The target is tRNA pseudouridine synthase A from Saprospirales.

Target sequence, possibly a single domain: MKVTRYAVELAYRGTAYAGWQRQPNAVSVEETIDTALITILGSPVKLVGCGRTDAGVHASQYVAHFDYAGDLPKRLLARLNRYLPDDIALSGIFGVPPEMHARFSATGRSYTYRISLVKDPFRTDTVAWLPALKHLDREAMRAAAAVVLEYDEFAPFCKTNSDAFTMKCNVTESRWQFDGTEMVYHISANRFLRGMVRLIVGMCLQVGAGKLELSAVRTALDRQQRLPKPLSAPAAGLFLSQVRYADRGSWIDIL

Starting nanobody, numbered sequentially along the chain: EVQLVESGGGLVQAGDSLRLSCTASGRTSDIYLVAWFRQAPGKEREFVSVIELADDAADYADSVRGRFSISADSAKNTVYLQMNSLKPEDTAVYYCAVNLDQGRPSIYKEDGYDHWGQGTQVTVSS

Backbone model:
């Protein structure tokens, strides 16, 4: 039987999961989808995701690939969605070239970070409500987001112990959108460092609260040093919102 | 600009282990991926393994999966290929290659990579 590579597009609410990636002794999104695929296809399938997401982080658009020998069932997408928990939904399955890799073929990613200034019982786990942060200066937050666009190395916004060869990221969008009691941060780049978006949002919140001077942010970025008191914004507000591929238009929708 | 030096090759017996090193110099801050390829006599270069330097994400050719392990040490500007349970069919010249540009259509082929080392010979006798 001929082995074909398939891409899967999906969304998930990450609240109940220890992130995307399979882990021992914890429920992950990857394992949950793998189990559904193995159950419905009747054979082993290895799903490869476009990247890790932290525990509790959401994705409004996520991409993975898998290889499978033979023809897919005609109703696979519908059957997967009926099997999967309510917090995971697949939106499409596509035939792709065998060279397509969900992670390494991606040309860029975008995130949104969502904050509500008002407690919302209908969005208890898909927005950050931060009552301890009062009287946020929105213009200061806009200025903090704009500073990110001035740099191409981001060591201050990386969780790792600097084992990476490079802290280089090409950030093409970094901005706040304010609409009444809603605040949404938008960021796009070719790639991100571990924990980067939540640390950038944390920096913007500290600047907006008057607890961090923008000059200190510039100094940390100029010197590639940690901020004095780094803050990682809560996972509940973070969404992976887009993963980009140069040849996406050539993917063949099979269901 | 980017220069790559492989080392650690040699002659070993089937079942043995060997660790290859790829040390990068020059403008290493631009490196996105580091890969290992190999070429047996009379054959084309084939993909072995790849690692993303910013996040330790890796992939392997099916023929080496579970036996080979790729890792990086940023303090030494070095990527390692740990090769366990070696077989005579692993005999090849092993090349280190780097990709400086994200989102190439193929990470599994030579044209996905910008700079190459000179290679190190690995010979596995039965």
């Amino acid at each position: 039987m001929k082995v074909t590579r398939y891409a899967v597009e999906l969304a998930y609410r990450g609240t109940a999961y220890a992130g995307w990636q399979r882990q021992p002794n914890a429920v992950s999104v990857e394992e949950t989808i793998d189990t559904a695929l193995i159950t419905i296809l009747g054979s082993p399938v290895k799903l490869v995701g476009c990247g890790r997401t932290d525990a509790g982080v959401h994705a409004s658009q996520y991409v993975a690939h898998f290889d499978y020998a033979g023809d897919l069932p005609k109703r696979l997408l519908a059957r997967l969605n009926r099997y999967l928990p309510d917090d995971i939904a697949l939106s499409g399955i596509f035939g792709v070239p065998p060279e397509m890799h969900a992670r390494f073929s991606a040309t860029g990613r975008s995130y949104t970070y969502r904050i509500s200034l008002v407690k919302d019982p209908f969005r208890t786990d898909t927005v950050a409500w931060l009552p301890a942060l009062k009287h946020l200066d929105r213009e200061a937050m806009r200025a903090a987001a704009a500073v990110v666009l001035e740099y191409d190395e981001f060591a201050p916004f990386c969780k790792t112990n600097s084992d990476a060869f490079t802290m280089k990221c090409n950030v093409t969008e970094s901005r706040w959108q304010f609409d009444g009691t809603e605040m949404v941060y938008h960021i796009s780049a070719n790639r991100f460092l571990r924990g980067m978006v939540r640390l950038i949002v944390g920096m913007c919140l500290q600047v907006g609260a008057g607890k961090l001077e923008l000059s200190a942010v510039r100094t940390a970025l100029d010197r590639q040093q940690r901020l004095p008191k780094p803050l990682s914004a809560p996972a509940a507000g973070l969404f992976l919102s887009q993963v980009r591929y140069a040849d996406r238009g050539s993917w063949i929708d099979i269901l | 600009e980017v220069q790559l030096v492989e080392s650690g090759g040699g002659l070993v017996q089937a079942g043995d282990s060997l660790r290859l090193s790829c040390t990068a110099s020059g403008r290493t801050s631009d490196i996105y991926l580091v890969a290992w390829f190999r070429q047996a006599p009379g054959k084309e270069r084939e993909f072995v393994s790849v690692i993303e330097l910013a996040d330790d994400a890796a992939d392997y050719a099916d023929s080496v999966r579970g036996r080979f392990s790729i890792s990086a040490d940023s303090a030494k500007n070095t990527v390692y290929l740990q090769m366990n349970s070696l077989k005579p069919e692993d005999t090849a010249v092993y090349y280190c290659a780097v990709n400086l540009d994200q989102g190439r259509p193929s990470i599994y082929k030579e044209d996905g990579y910008d700079h190459w080392g000179q290679g190190t010979q690995v010979t596995v006798s039965s």

All structures and binding outcomes here are computed predictions, not laboratory measurements.

## Trial 1: E110P

Problem: What happens when E110P puts a proline into the binder's CDR3?

Solution: The calculation is indifferent, and the starting design remains the current lead. Neither side chain has a steady contact with the target, which may be why the exchange matters so little.

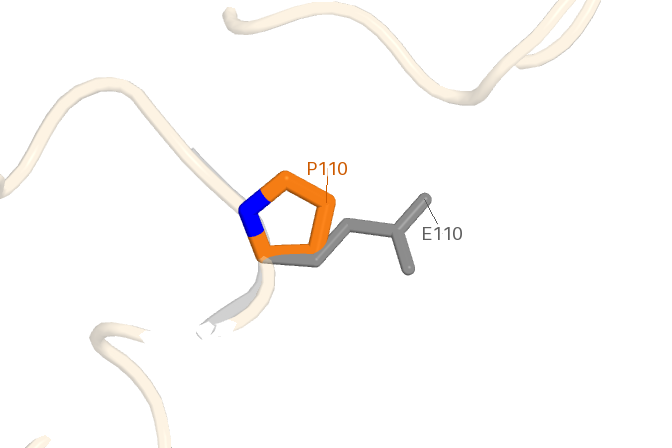
E110P, with no target residue near enough to draw; close-ups show old side chains in gray, new ones in orange and target residues in blue. In every panel, a dashed line is a polar contact in that particular model; the text counts only contacts that most of the models share.

## Trial 2: P105H

Problem: How does the binder fare when P105H takes a proline out of CDR3?

Solution: The calculation favors this mutation, which enters the current lead. The proline only grazes target E99 and the histidine has no lasting contact, so the contacts leave the gain unexplained.

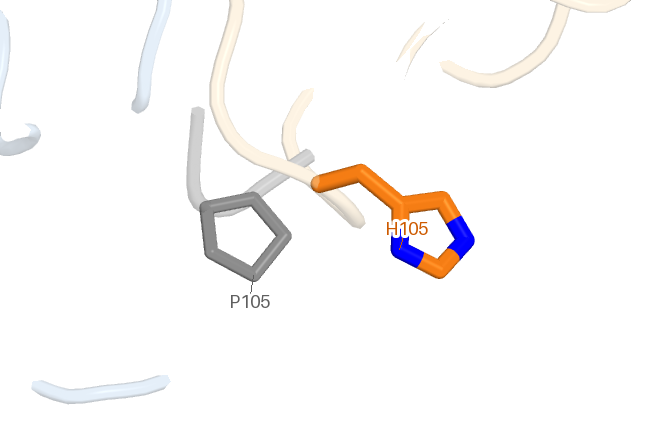
P105H, with no target residue near enough to draw.

## Trial 3: L33V

Problem: What comes of shortening a CDR1 side chain with L33V?

Solution: It is disfavored, and leucine stays. Both residues rest against target F104. With valine, binder E52 joins that ring, but binder A57 leaves it, binder D55 stops packing against target R194, and binder S74 loses a hydrogen bond to target D163. The cost may lie in these surrounding changes.

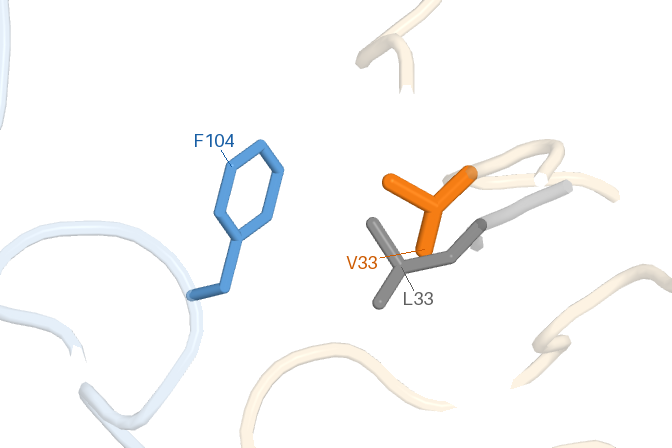
L33V beside target F104.

## Trial 4: L33F

Problem: And if L33F places an aromatic ring at the same position?

Solution: The calculation strongly disfavors it, so the current lead stands. Leucine lies against target F104, whereas the phenylalanine variant yields no reliable binding arrangement. The rigid ring may be too bulky, but there are no dependable contacts to check this against.

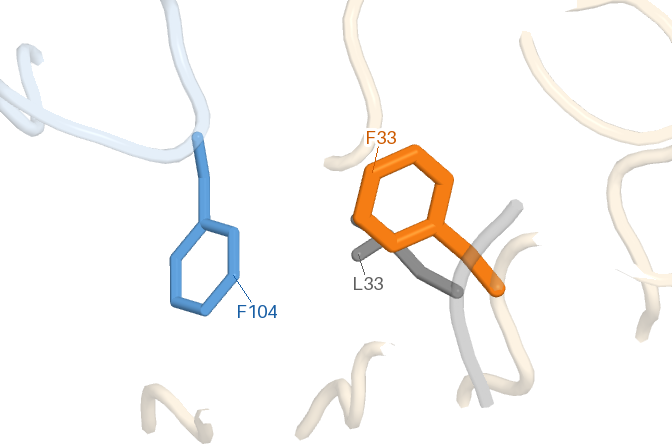
L33F with target F104.

## Trial 5: L53P

Problem: How does CDR2 respond to L53P?

Solution: This mutation is favored and carried forward. Leucine packs against target F165 and shares a backbone hydrogen bond with it. Proline keeps only the packing, and binder I31 now meets the same ring. Binder D55 loses its packing against target R194, and binder D59 its hydrogen bond to target H101. A more compact residue may let the loops settle around target F165 well enough to offset these losses.

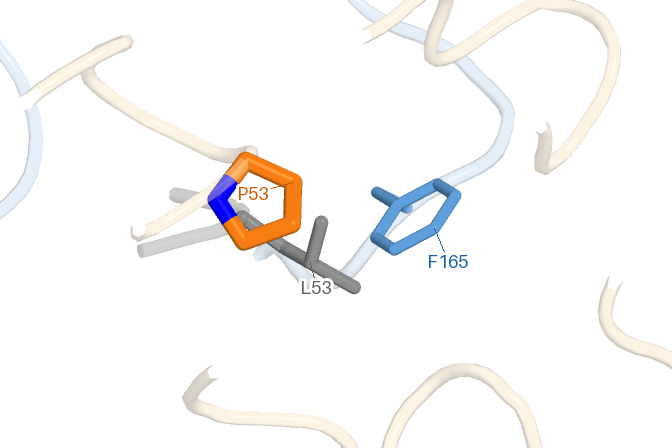
L53P beside target F165.

## Trial 6: L33V

Problem: What does L33V do now that the binder carries P53?

Solution: This time the calculation has no real preference, and L33 is retained. Valine again maintains the contact with target F104 while binder A57 loses it. However, binder D59 gains a hydrogen bond to target H101, and binder S74 settles against target A164. The effect of a mutation appears to depend on its background.

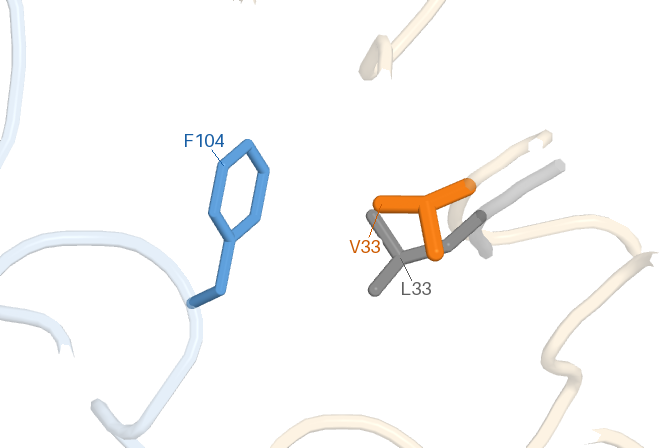
L33V in the P53 background, beside target F104.

## Trial 7: Y32N and G103A

Problem: What follows from pairing Y32N in CDR1 with G103A in CDR3?

Solution: The pair is heavily disfavored and is not kept. The tyrosine brushes target R103, F104 and R191, while asparagine holds no steady contact. The glycine skims target residues 104 to 107, and alanine presses against target T107. Despite some new contacts elsewhere, binder Q102 loses its hydrogen bond to the target A106 backbone, and binder D55 its salt bridge to target R52. The added methyl may crowd the loop, but the two mutations cannot be judged separately.

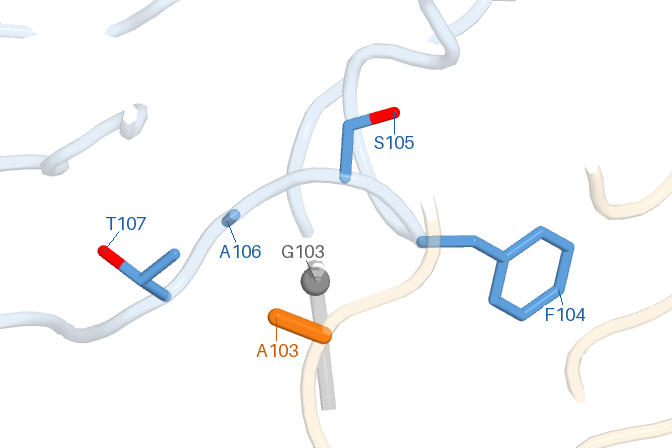
G103A beside target F104, S105, A106 and T107.

## Trial 8: Y108W

Problem: What is the effect of enlarging a CDR3 aromatic with Y108W?

Solution: The calculation disfavors tryptophan, so tyrosine remains. Tyrosine hydrogen-bonds to target R5 and lies against target E99. Tryptophan packs against target E99 and H101 and bonds to the E99 backbone, but gives up R5. The salt bridge from binder D55 to target R52 also disappears. The extra surface apparently does not repay these polar contacts.

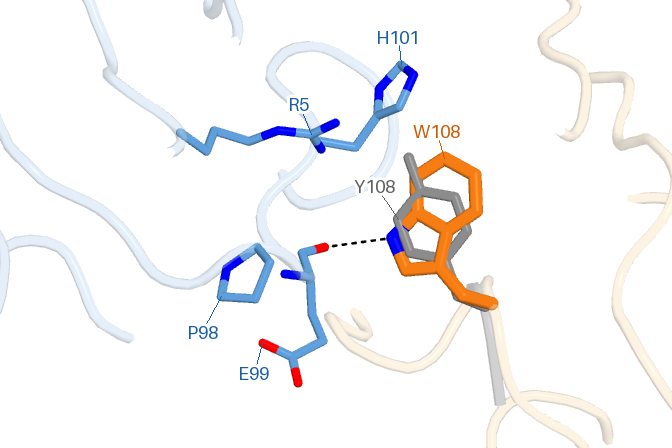
Y108W among target R5, P98, E99 and H101.

## Trial 9: V34I and P53A

Problem: How do V34I in CDR1 and P53A in CDR2 perform together?

Solution: They are favored, and both join the current lead. Valine and proline each pack against target F165. Isoleucine hardly reaches it, while alanine restores the backbone hydrogen bond, plausibly because it has the amide hydrogen that proline lacks. Binder I31 trades its contact with target F165 for a backbone hydrogen bond to target R191, binder Y32 bonds to the target F104 backbone, and binder A54 meets target R191. This network may explain the gain, though neither mutation can claim it alone.

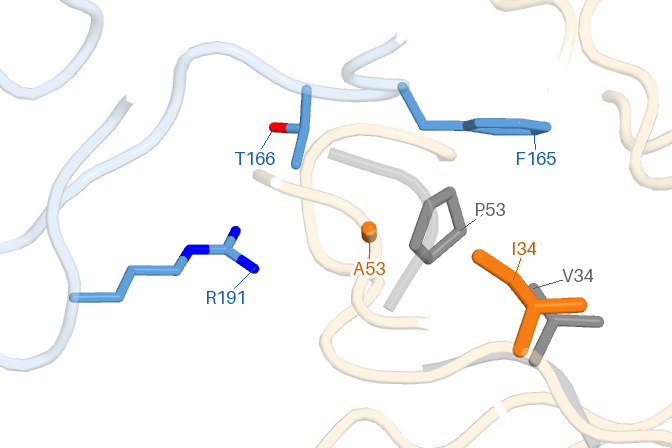
P53A and V34I near target F165, T166 and R191.

## Trial 10: A58G and R104L

Problem: Where does combining A58G in CDR2 with R104L in CDR3 take the design?

Solution: The combination is strongly disfavored, and the current lead is unchanged. Binder position 58 only grazes target F104, as either alanine or glycine. Leucine gives up the arginine's faint contacts with target T107 and A246. Binder A57 comes off target F104, and binder I31 returns to target F165. These modest shifts do not account for so large a drop or show which mutation causes it.

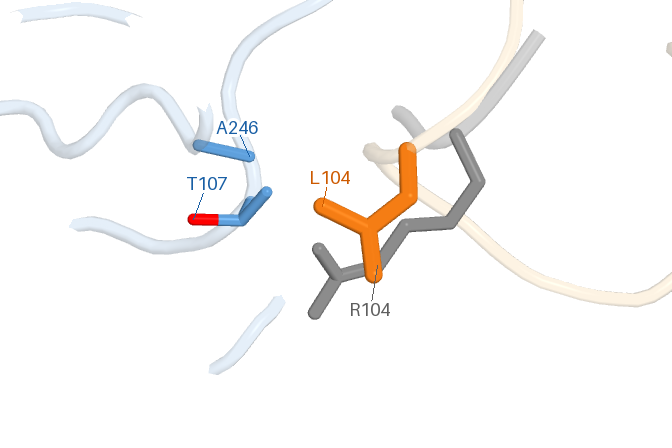
R104L near target T107 and A246.

## Trial 11: A53R

Problem: What if A53R gives this CDR2 position a long, charged side chain?

Solution: The calculation disfavors it by a wide margin, and alanine stays. Arginine packs against target F165 but loses the backbone hydrogen bond. The contacts that binder I31, Y32 and A54 gained in trial 9 vanish too. Together with proline's advantage over leucine, this suggests that the position suits a compact residue.

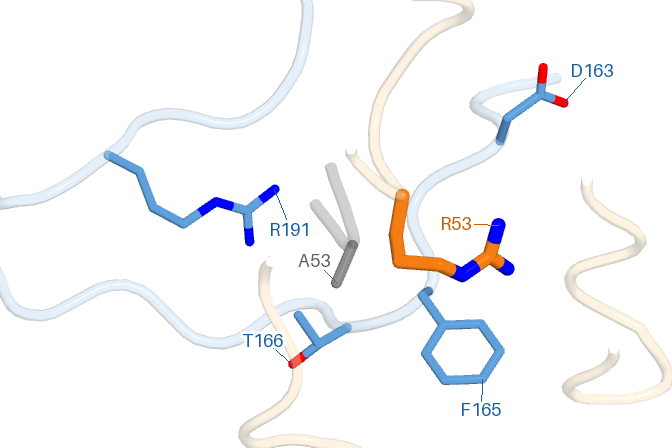
A53R among target D163, F165, T166 and R191.

## Trial 12: Y108P

Problem: What does exchanging the CDR3 tyrosine for proline, Y108P, bring?

Solution: Proline is disfavored and set aside. It still lies against target E99, and binder Q102 gains a hydrogen bond to the target T107 backbone, but the bond to target R5 is gone. Tryptophan loses that bond too, which points to the tyrosine hydroxyl as the useful feature.

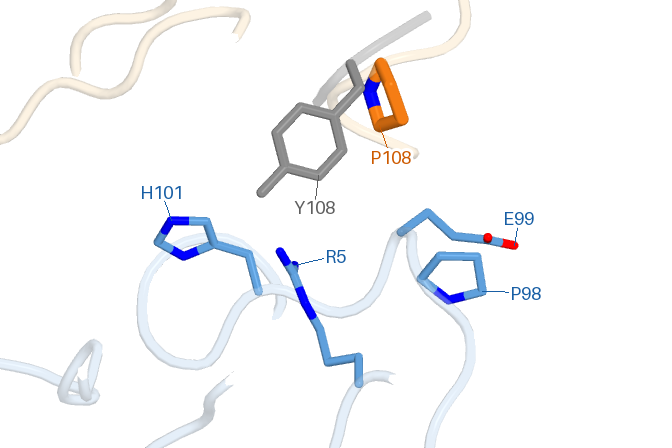
Y108P among target R5, P98, E99 and H101.

## Trial 13: D30S

Problem: How does the calculation treat D30S, which removes a charge from CDR1?

Solution: It disfavors the mutation, so D30 stays. Aspartate forms a salt bridge with target K168, which the neutral serine only brushes. Binder Y32 also swaps its hydrogen bond to the target F104 backbone for packing against target R191. The missing charge pair is the likeliest cost.

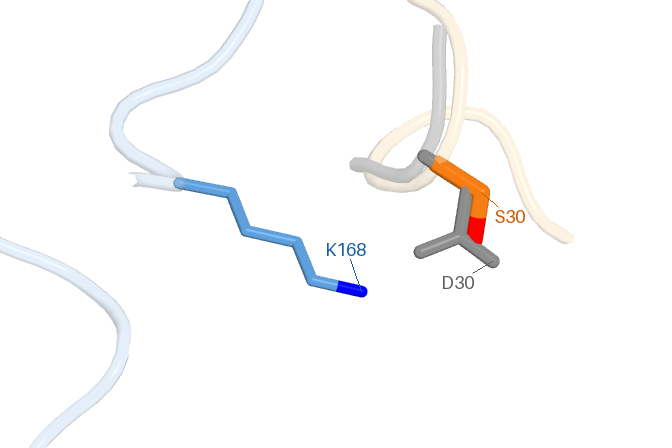
D30S beside target K168.

## Trial 14: D30H and E52V

Problem: What results from D30H in CDR1 together with E52V in CDR2?

Solution: This pair is sharply disfavored and is dropped. Histidine replaces the salt bridge to target K168 with a hydrogen bond and packing. Valine replaces the salt bridge to target R103 with packing against target R103 and F104. Further off, binder D55, D59 and Y108 lose their polar links to target R194, H101 and R5, respectively. Packing seems a poor substitute for charge on this basic surface, although each mutation's share is unknown.

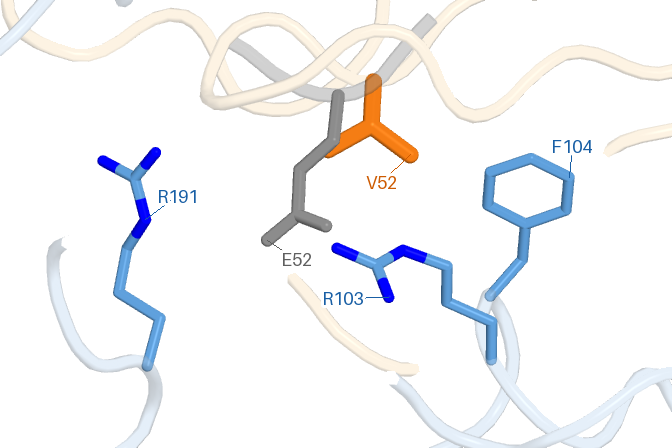
E52V near target R103, F104 and R191.

## Trial 15: D55E

Problem: What happens when D55E lengthens a CDR2 side chain while keeping its charge?

Solution: Glutamate is disfavored, and the current lead keeps aspartate. Aspartate bridges target R103 and R194, whereas glutamate pairs only with R103 and packs against it. Binder Y32 also loses its hydrogen bond to the target F104 backbone. The extra methylene probably moves the carboxylate out of position to serve both arginines.

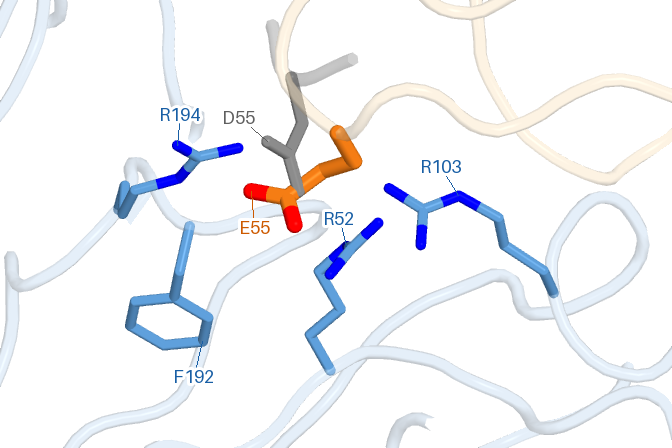
D55E among target R52, R103, F192 and R194.

## Trial 16: A54I

Problem: What does A54I do by adding hydrophobic bulk to CDR2?

Solution: The calculation favors isoleucine, and this variant becomes the current lead. Alanine packs against target R191, and isoleucine keeps that contact while reaching target L193. Binder S29 gains a backbone hydrogen bond to target R191, and binder E52 settles against target F104. The larger side chain probably fills nonpolar space that alanine leaves open.

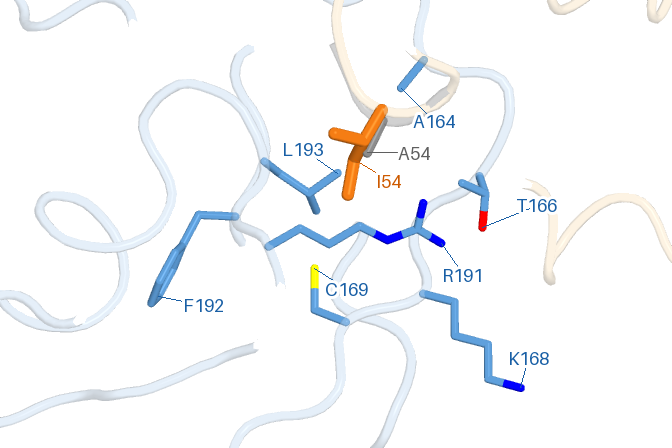
A54I near target F165's neighbors A164 and T166, and target K168, R191 and L193.

## What this target wants

The best design carries V34I, L53A, A54I and P105H, and the calculation favors it strongly over the start, with a confidently predicted interface.

Final sequence: EVQLVESGGGLVQAGDSLRLSCTASGRTSDIYLIAWFRQAPGKEREFVSVIEAIDDAADYADSVRGRFSISADSAKNTVYLQMNSLKPEDTAVYYCAVNLDQGRHSIYKEDGYDHWGQGTQVTVSS

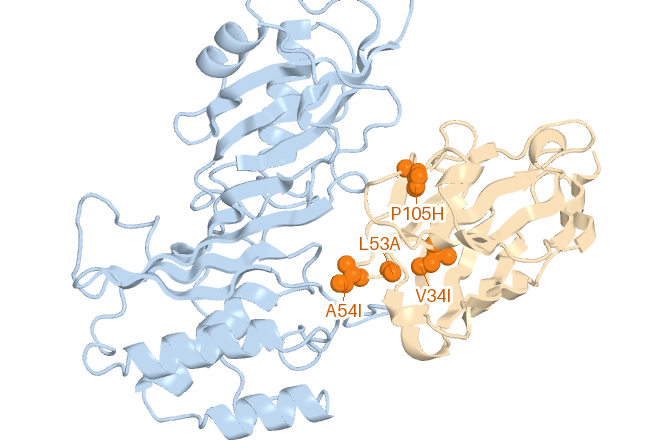
The final complex, with the target in pale blue, the binder in pale orange and side chains that differ from the start as orange spheres.

The predictions favor acids facing the target's basic loops. Binder D30 pairs with target K168 and binder E52 with target R103, while binder D55 and D56 engage target R52 and R194, with D55 also reaching R103. Length matters as well as charge, since position 55 prefers aspartate to glutamate.

The target's phenylalanines anchor the packing. Binder L33, V50, A57 and I107 gather around target F104, and binder framework residues A72, S74 and V79 meet target F165. The calculation prefers a medium aliphatic side chain at binder position 33, a compact residue at 53, and the larger isoleucine at 54, against target R191 and L193. In CDR3, binder Q102 hydrogen-bonds to target A106 and N190, and tyrosine is preferred at 108, where it reaches target R5.

The predictions argue against phenylalanine at binder position 33, arginine at 53, and tryptophan or proline at 108, and against giving up the salt bridges for neutral contacts.